The target is a C-type lectin domain-containing protein from Trichostrongylus colubriformis.

Target sequence: MLKTSLIFLAMVIISAPGSKGAGTYVAYRKRLTWDQARDFCMEHESHLPVIRSEEENNRVYEFAKKAFAHDNPHFFWIGLRRSGSSWKWVDDSVPTYTKWALNQPDNYRNNENCVHMFLKNADRHWNDHPCNFKSFFVCQNYA

Starting minibinder sequence: LGKVVLTLDLKTKKGEPVHVDVYPVEEIEPGVYSLIAKVIYKGEEIFILPVSEKKEKLMPKLLEAIAKIT

In silico complex, binder last:
Amino acid sequence: MLKTSLIFLAMVIISAPGSKGAGTYVAYRKRLTWDQARDFCMEHESHLPVIRSEEENNRVYEFAKKAFAHDNPHFFWIGLRRSGSSWKWVDDSVPTYTKWALNQPDNYRNNENCVHMFLKNADRHWNDHPCNFKSFFVCQNYA
Amino acid sequence: LGKVVLTLDLKTKKGEPVHVDVYPVEEIEPGVYSLIAKVIYKGEEIFILPVSEKKEKLMPKLLEAIAKIT
């Protein structure tokens, strides 16, 4: 039986008209490598976050900040990975919007091919990182 | 997270319990809030931010997301 308090149909952040196609975000409290996180999202009919605007970047950041508040991690995986000499989202599109942290990407020790977003210090900015690091992540449902 | 504004006690098709608490997160307009849902399923805590262009579609989007994870 559904238990409902006083129903206040409180409204979600409705993105500006340019947010057509944005999907619902889901956070699982698991730490996985980038490839494991990608596969996990795919198994749940979703994908790692694809970010096409400042609005979408802020949305996923604020969500992850709240969803992972108890764990308080420094960062989480997003769906961007190096492909040859360029970057590709998990849907194979090339990024047009970026939010790289200062001096990033730097491919430190030639071993940073996957991208995460900071939740501390360089908040909401991106960094390349070793793909085999186990980190929290967010899945994004298809629109 | 703020105070729970809605609690749902659902069951999967197999009868497994699914507990959902819905929280207001950010006031977008006076009296209108963005929402996050915390889902407890099989001892795991899962968070959902439903996203839609239309306010009336947010609850359907939340329920759709819950169905996909259960």
């Amino acid at each position: 039986m559904l238990k409902t308090s006083l129903i206040f149909l409180a409204m979600v952040i409705i993105s500006a008209p340019g947010s057509k196609g944005a999907g619902t975000y889901v956070a699982y409290r698991k730490r996985l490598t980038w490839d494991q996180a990608r596969d996990f999202c795919m198994e749940h009919e979703s994908h790692l976050p694809v970010i096409r605007s400042e609005e979408e970047n802020n949305r996923v950041y604020e969500f992850a900040k709240k969803a992972f508040a108890h764990d308080n991690p420094h960062f989480f995986w997003i769906g961007l990975r190096r492909s040859g000499s360029s970057w590709k989202w998990v849907d194979d599109s090339v990024p047009t919007y970026t939010k790289w942290a200062l001096n990033q990407p730097d491919n430190y020790r030639n071993n940073e091919n996957c991208v995460h977003m900071f939740l501390k210090n360089a908040d909401r900015h991106w960094n390349d990182h070793p793909c085999n690091f186990k980190s929290f992540f967010v899945c994004q449902n298809y629109a | 997270l703020g105070k729970v504004v809605l609690t749902l006690d659902l069951k999967t098709k197999k009868g497994e319990p699914v507990h959902v608490d819905v929280y207001p997160v950010e006031e977008i307009e006076p009296g209108v809030y963005s929402l996050i849902a915390k889902v407890i399923y099989k001892g795991e805590e899962i968070f959902i931010l439903p996203v839609s262009e239309k306010k009336e579609k947010l609850m359907p989007k939340l329920l759709e997301a819950i169905a996909k994870i259960t």

Every structure and outcome here comes from a prediction model, and no binding was measured.

In round 1, V32→L + I48→H is predicted to diminish binding sharply. Binder I48, on strand 5, originally rests against target V26, while V32, on strand 4, has no lasting contact. The variant cannot be placed reliably on the target. A polar histidine may be a poor neighbour for valine, though the two swaps are not tested separately. The starting design remains the current lead.

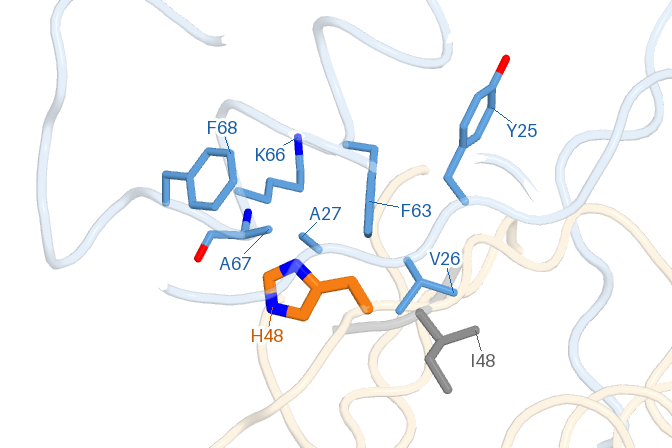
I48→H overlaid on the earlier pose near target V26, with the old side chain gray, the new one orange and target residues blue. Throughout, dashed lines are the polar contacts of just the one model drawn; the text follows the consensus of the predictions, so the two can differ.

Round 2, Y33→F + K55→L, leaves predicted binding essentially unchanged. Neither binder position, on strand 4 and helix 1 respectively, engages the target steadily before or after. The binder sits somewhat differently, but the swaps are not kept.

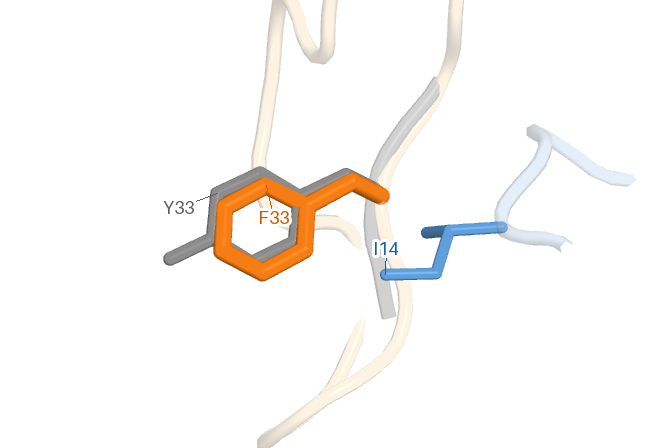
Y33→F with target I14, the old binder overlaid on the new pose.

Round 3 tries S34→K + S52→M and yields a far poorer predicted binder, with no dependable placement. Neither serine, on binder strands 4 and 5, has a stable target contact to lose, so the contacts offer no explanation. The longer side chains might crowd their surroundings.

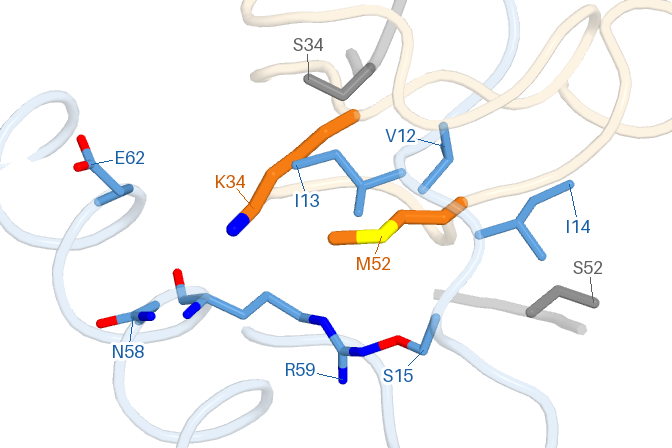
S34→K and S52→M overlaid on the earlier pose, with target V12 to S15, N58, R59 and E62.

In round 4, V32→I + I69→S gives a better predicted binder and becomes the current lead. On binder helix 1, the small, polar S69 still lies against target Y28, as isoleucine did, and I32 makes no lasting contact. The binder repositions, and its K68 now meets target E45. The gain may come from this new seating, but neither swap can be credited alone.

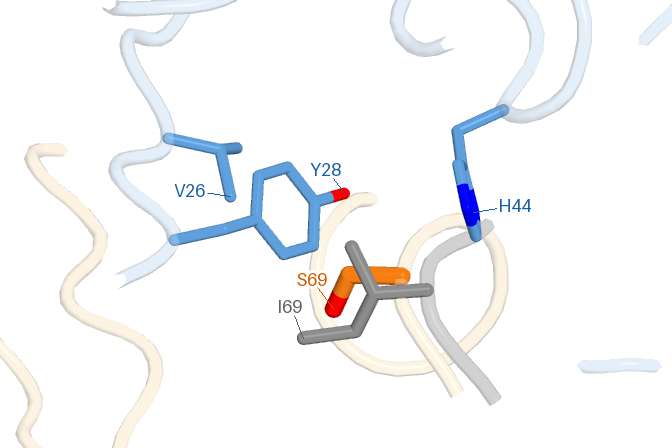
I69→S with target V26, Y28 and H44, the old binder overlaid on the new pose.

With L1→H + L10→K in round 5, predicted binding is greatly diminished. Binder L1, in the N-terminal loop, only grazes target K66, and histidine loses that touch as the binder moves. Position 10, on strand 1, has no steady contact with either side chain. So small a change in contacts hardly explains the drop; a charge replacing leucine might unsettle the binder's own fold.

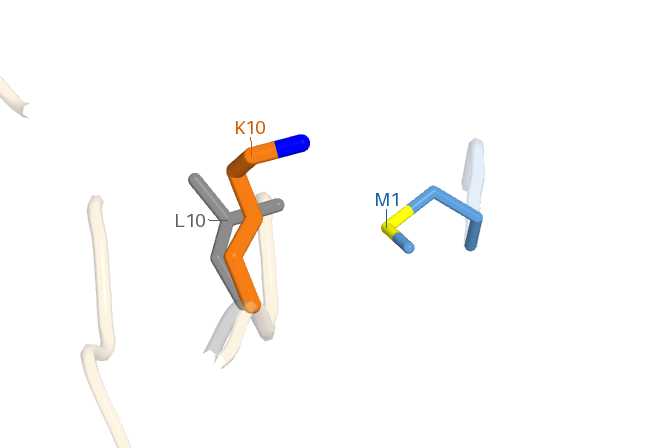
L10→K with target M1, the old binder overlaid on the new pose.

Round 6, L1→V + P50→T, is predicted to boost binding, and both swaps join the current lead. V1 gives up the faint contact with target K66. On strand 5, P50 brushed target T24, and threonine brushes both G23 and T24. As the binder resettles, its I28 meets target R59, and its E29 contacts target E55 and forms a salt bridge with R59. Meanwhile binder V25 and I36 leave target K66, and I36 also leaves target F63. Threonine has the backbone NH that proline lacks and favors extended strands, which may help strand 5 lie along the target.

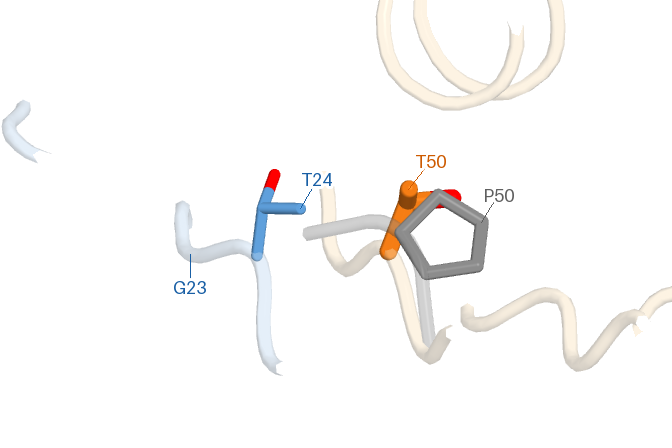
P50→T beside target G23 and T24.

In round 7, Y33→F + T50→P makes a much poorer predicted binder. P50 keeps only a light touch on target T24, while F33 gains a backbone hydrogen bond to target S15. Much of the previous rearrangement reverses: binder V25 and I36 return to target K66 and F63, I28 trades target R59 for A16, and E29 loses target E55 and its salt bridge to R59. Since Y33→F was part of a neutral pair in round 2, the restored proline is the likelier cause.

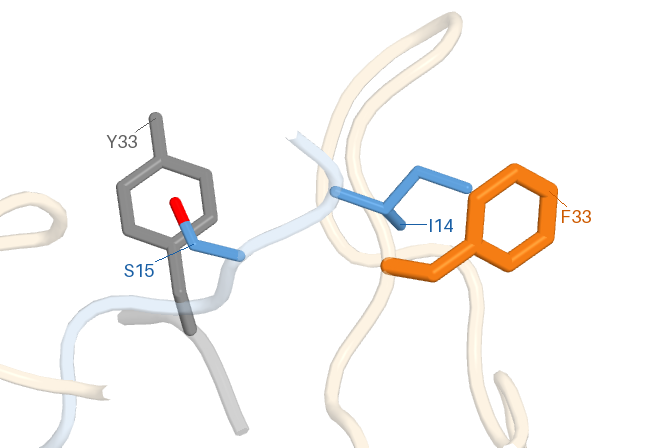
Y33→F with target I14 and S15, the old binder overlaid on the new pose.

Round 8 brings F47→L + L49→I, which is predicted to diminish binding heavily. These strand 5 residues form backbone hydrogen bonds to target A27 and Y25 respectively. The side chain of F47 lies against target F63 and A67, and that of L49 against Y25 and F63. All of this survives, and L47 and binder I36 even reach target K66, although binder E29 loses target E55. The contacts explain little, but leucine may cover this hydrophobic patch less well than a flat ring, and isoleucine's early branch may fit awkwardly.

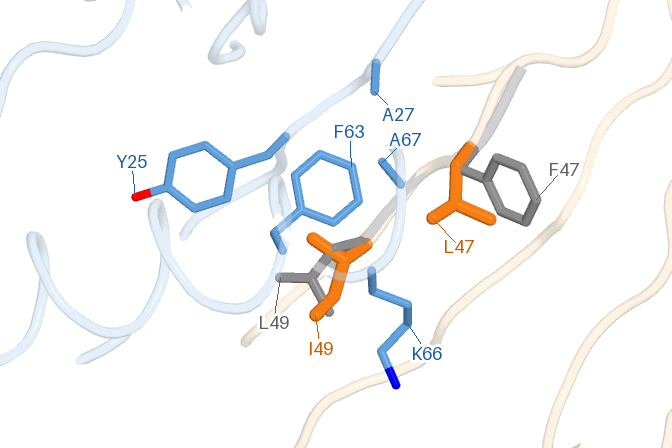
F47→L and L49→I with target Y25, A27, F63 and A67, the old binder overlaid on the new pose.

The round 9 variant, E44→K + I48→F, is a far poorer predicted binder, and its position on the target is uncertain. Binder E44, on strand 5, had a salt bridge with target K30, so lysine would put like charges together. Phenylalanine keeps position 48 hydrophobic but may be too bulky beside target V26. Either could be responsible.

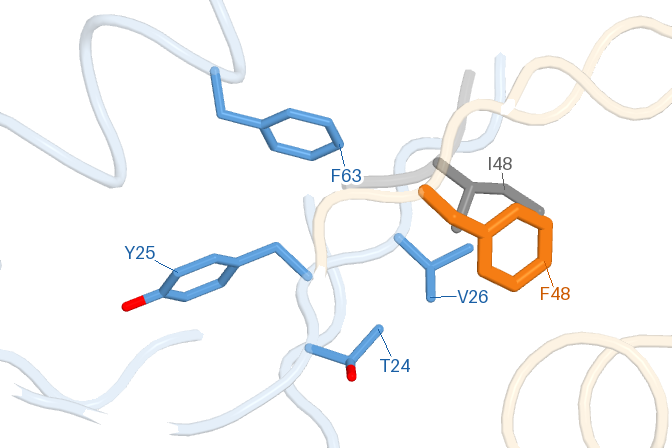
I48→F with target T24, Y25, V26 and F63.

In round 10, L49→F + V51→Q has little net effect on predicted binding and is not adopted. F49 preserves leucine's backbone bond to target Y25 and its contacts with Y25 and F63. Farther along strand 5, Q51 keeps valine's backbone bond to target G23 and adds contact with G23 and R59. Binder T50 gains a hydrogen bond to target T24, while E29 loses target E55. Both positions appear to have room for larger side chains.

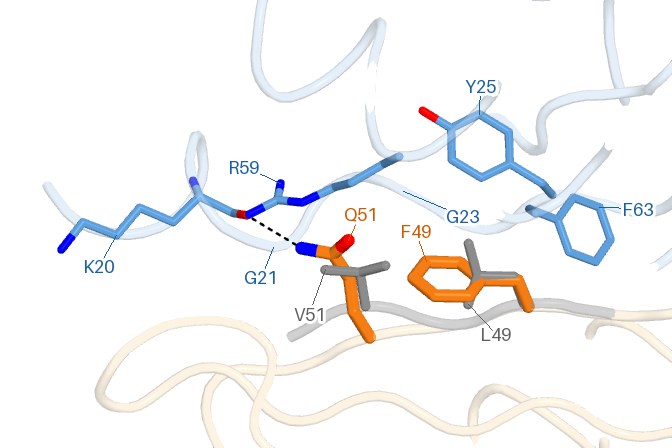
L49→F and V51→Q with target G23, Y25, R59 and F63.

Round 11, I46→L + F47→R, is predicted to diminish binding severely, leaving no trustworthy model of the complex. In the current lead, binder I46 leans on target Y28, and F47 covers target F63 and A67. Putting a charged arginine on that nonpolar patch seems the greater disruption, although leucine at 46 may contribute.

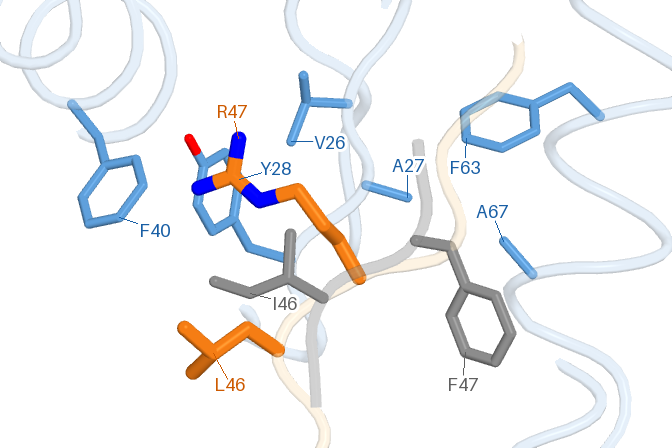
I46→L and F47→R overlaid on the earlier pose, with target Y28, F63 and A67.

A much poorer predicted binder results from E45→Q + L49→I in round 12. Binder E45, on strand 5, forms a salt bridge with target R29, whereas neutral glutamine merely skims A27 and R29. I49 retains leucine's contacts, but binder E29 and S69 part from target E55 and Y28. The lost charge pair plausibly matters, and L49→I is also suspect, having featured in the large drop of round 8.

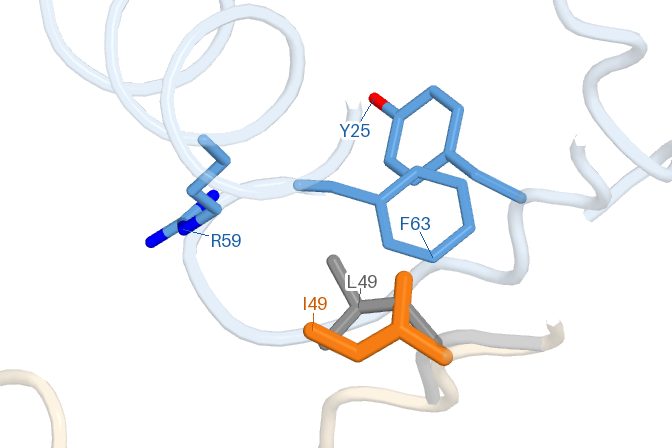
L49→I with target Y25, R59 and F63.

In round 13, E44→V + E53→T is predicted to diminish binding. Valine loses the salt bridge to target K30 and makes no steady contact in its place. In the loop after strand 5, binder E53 only just reached target G21, while threonine sits against it and forms a backbone hydrogen bond. That gain apparently does not make up for the missing charge pair.

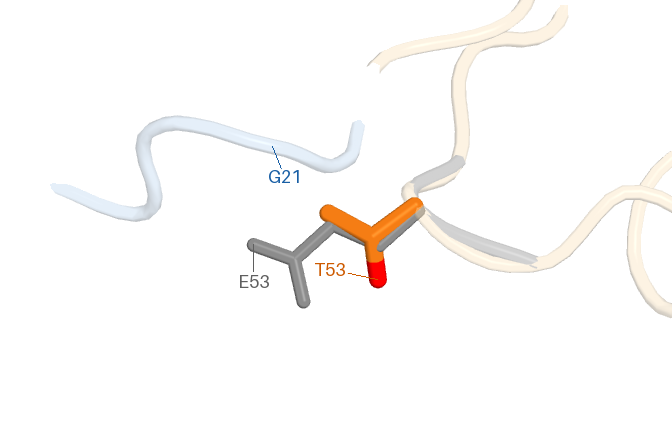
E53→T with target G21, the old binder overlaid on the new pose.

Round 14 pairs I32→S + A65→L, giving a far poorer predicted binder. S32 loses isoleucine's light contacts with target G21 and R59. On helix 1, binder A65 lightly touched target T24 and N141, and leucine presses against both, plus V26. However, binder V51 loses its backbone bond to target G23, and S69 leaves target Y28. The larger side chain may be wedging the partners apart.

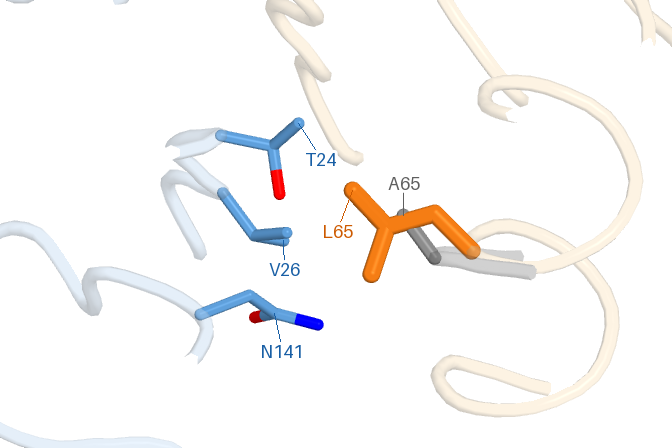
A65→L with target T24, V26 and N141.

In round 15, predicted binding is strongly diminished by I46→T + I48→N, and the binder finds no convincing placement. The two isoleucines share a face of strand 5, against target Y28 and V26 respectively. Smaller, polar replacements probably remove too much of the hydrophobic surface there.

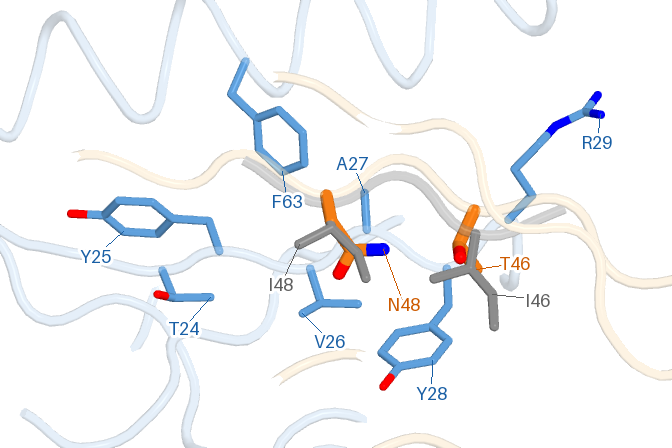
I46→T and I48→N overlaid on the earlier pose, with target V26 and Y28.

Round 16, I28→L + A65→L, also produces a much poorer predicted binder. On binder strand 3, L28 keeps isoleucine's contact with target R59. L65 again pushes against target T24 and N141, and again the backbone bond between binder V51 and target G23 disappears. Seeing the same loss with two different partner swaps points to leucine being too large at 65.

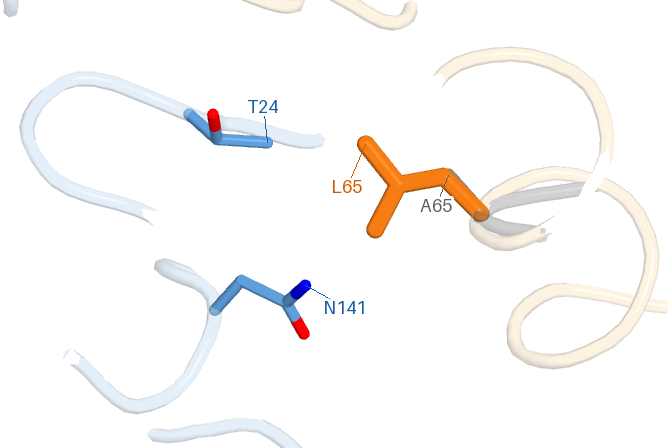
A65→L with target T24 and N141, the old binder overlaid on the new pose.

In round 17, E44→Q + E45→G is predicted to diminish binding. The binder's salt bridges to target K30 and R29 both fade to glancing contacts, which suggests that these basic residues favor acidic partners. The drop is smaller than in round 12, where only the R29 bridge was lost, adding to the suspicion about L49→I.

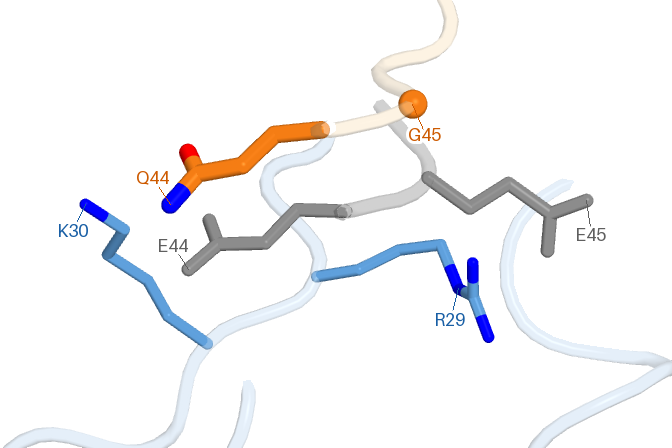
E44→Q and E45→G with target R29 and K30.

Round 18, I46→H + V51→Y, gives a better predicted binder, which takes over as the current lead. H46 keeps isoleucine's contact with target Y28 and also reaches V26. Y51 retains the backbone bond to target G23 and spreads across G21, A22, G23, Y25 and R59. Binder I28 and E29 lose contact with target R59 and E55 respectively, and S69 loses a hydrogen bond to target Y28. The small target residues G21 to G23 probably leave room for a broad ring, though histidine may share the credit.

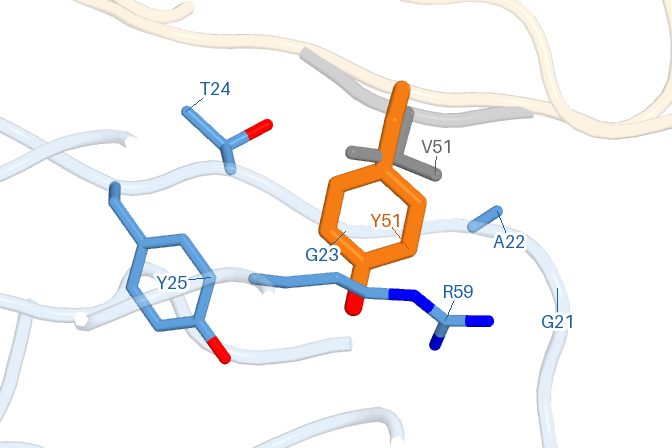
V51→Y with target G21, A22, G23, Y25 and R59.

In round 19, I48→N + E53→Q is a far poorer predicted binder. N48 still touches target V26, and Q53 keeps the backbone bond to target G21 but fits against it less closely than glutamate did. Binder I28 and A65 gain contact with target R59 and T24, while binder E45 loses its close fit to target R29. Asparagine probably pays for burying a polar group beside valine. Every variant replacing I48 fares much worse, although each carries a second swap.

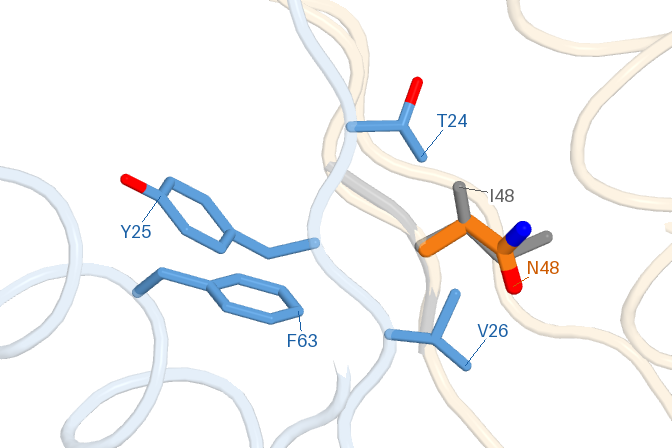
I48→N with target T24, Y25, V26 and F63.

The best design overall is the round 18 lead, carrying L1→V + V32→I + I46→H + P50→T + V51→Y + I69→S. It is a far better predicted binder than the start, and its interface is modelled with confidence.

Final sequence: VGKVVLTLDLKTKKGEPVHVDVYPVEEIEPGIYSLIAKVIYKGEEHFILTYSEKKEKLMPKLLEAIAKST

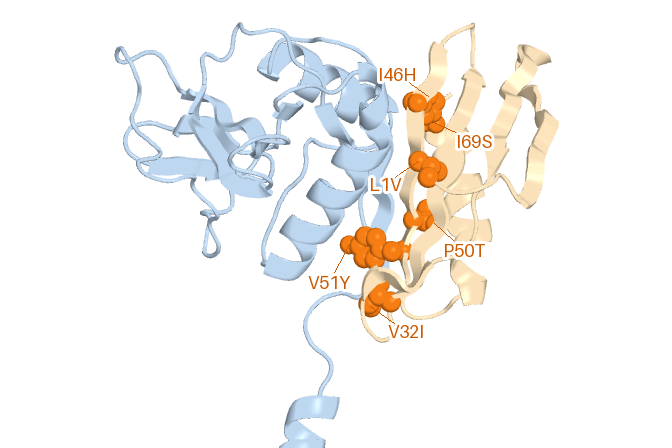
The final complex, with the target pale blue, the binder pale orange and side chains that differ from the start as orange spheres.

The predictions favor a binder that lays a strand alongside the target's own, with backbone hydrogen bonds from binder positions 47, 49, 51 and 53 to target A27, Y25, G23 and G21. On one face, they favor phenylalanine at 47 and leucine or phenylalanine at 49 against the patch around target F63, with tyrosine at 51 between target G21 and R59. On the other, they favor isoleucine at 48 against target V26, histidine or isoleucine at 46 against target Y28, and threonine at 50. Around this core, acidic residues suit the target's basic ones: binder E44, E45, E29 and E26 pair with target K30, R29, R59 and K66 respectively.

Because the swaps come in pairs, the cautions are inferences: avoid polar or bulky residues at 48, arginine at 47, isoleucine at 49, proline at 50, a large side chain at 65, and removing the negative charge at 44 or 45. Extra contacts appear to help only when the strand pairing and its hydrophobic fit are preserved.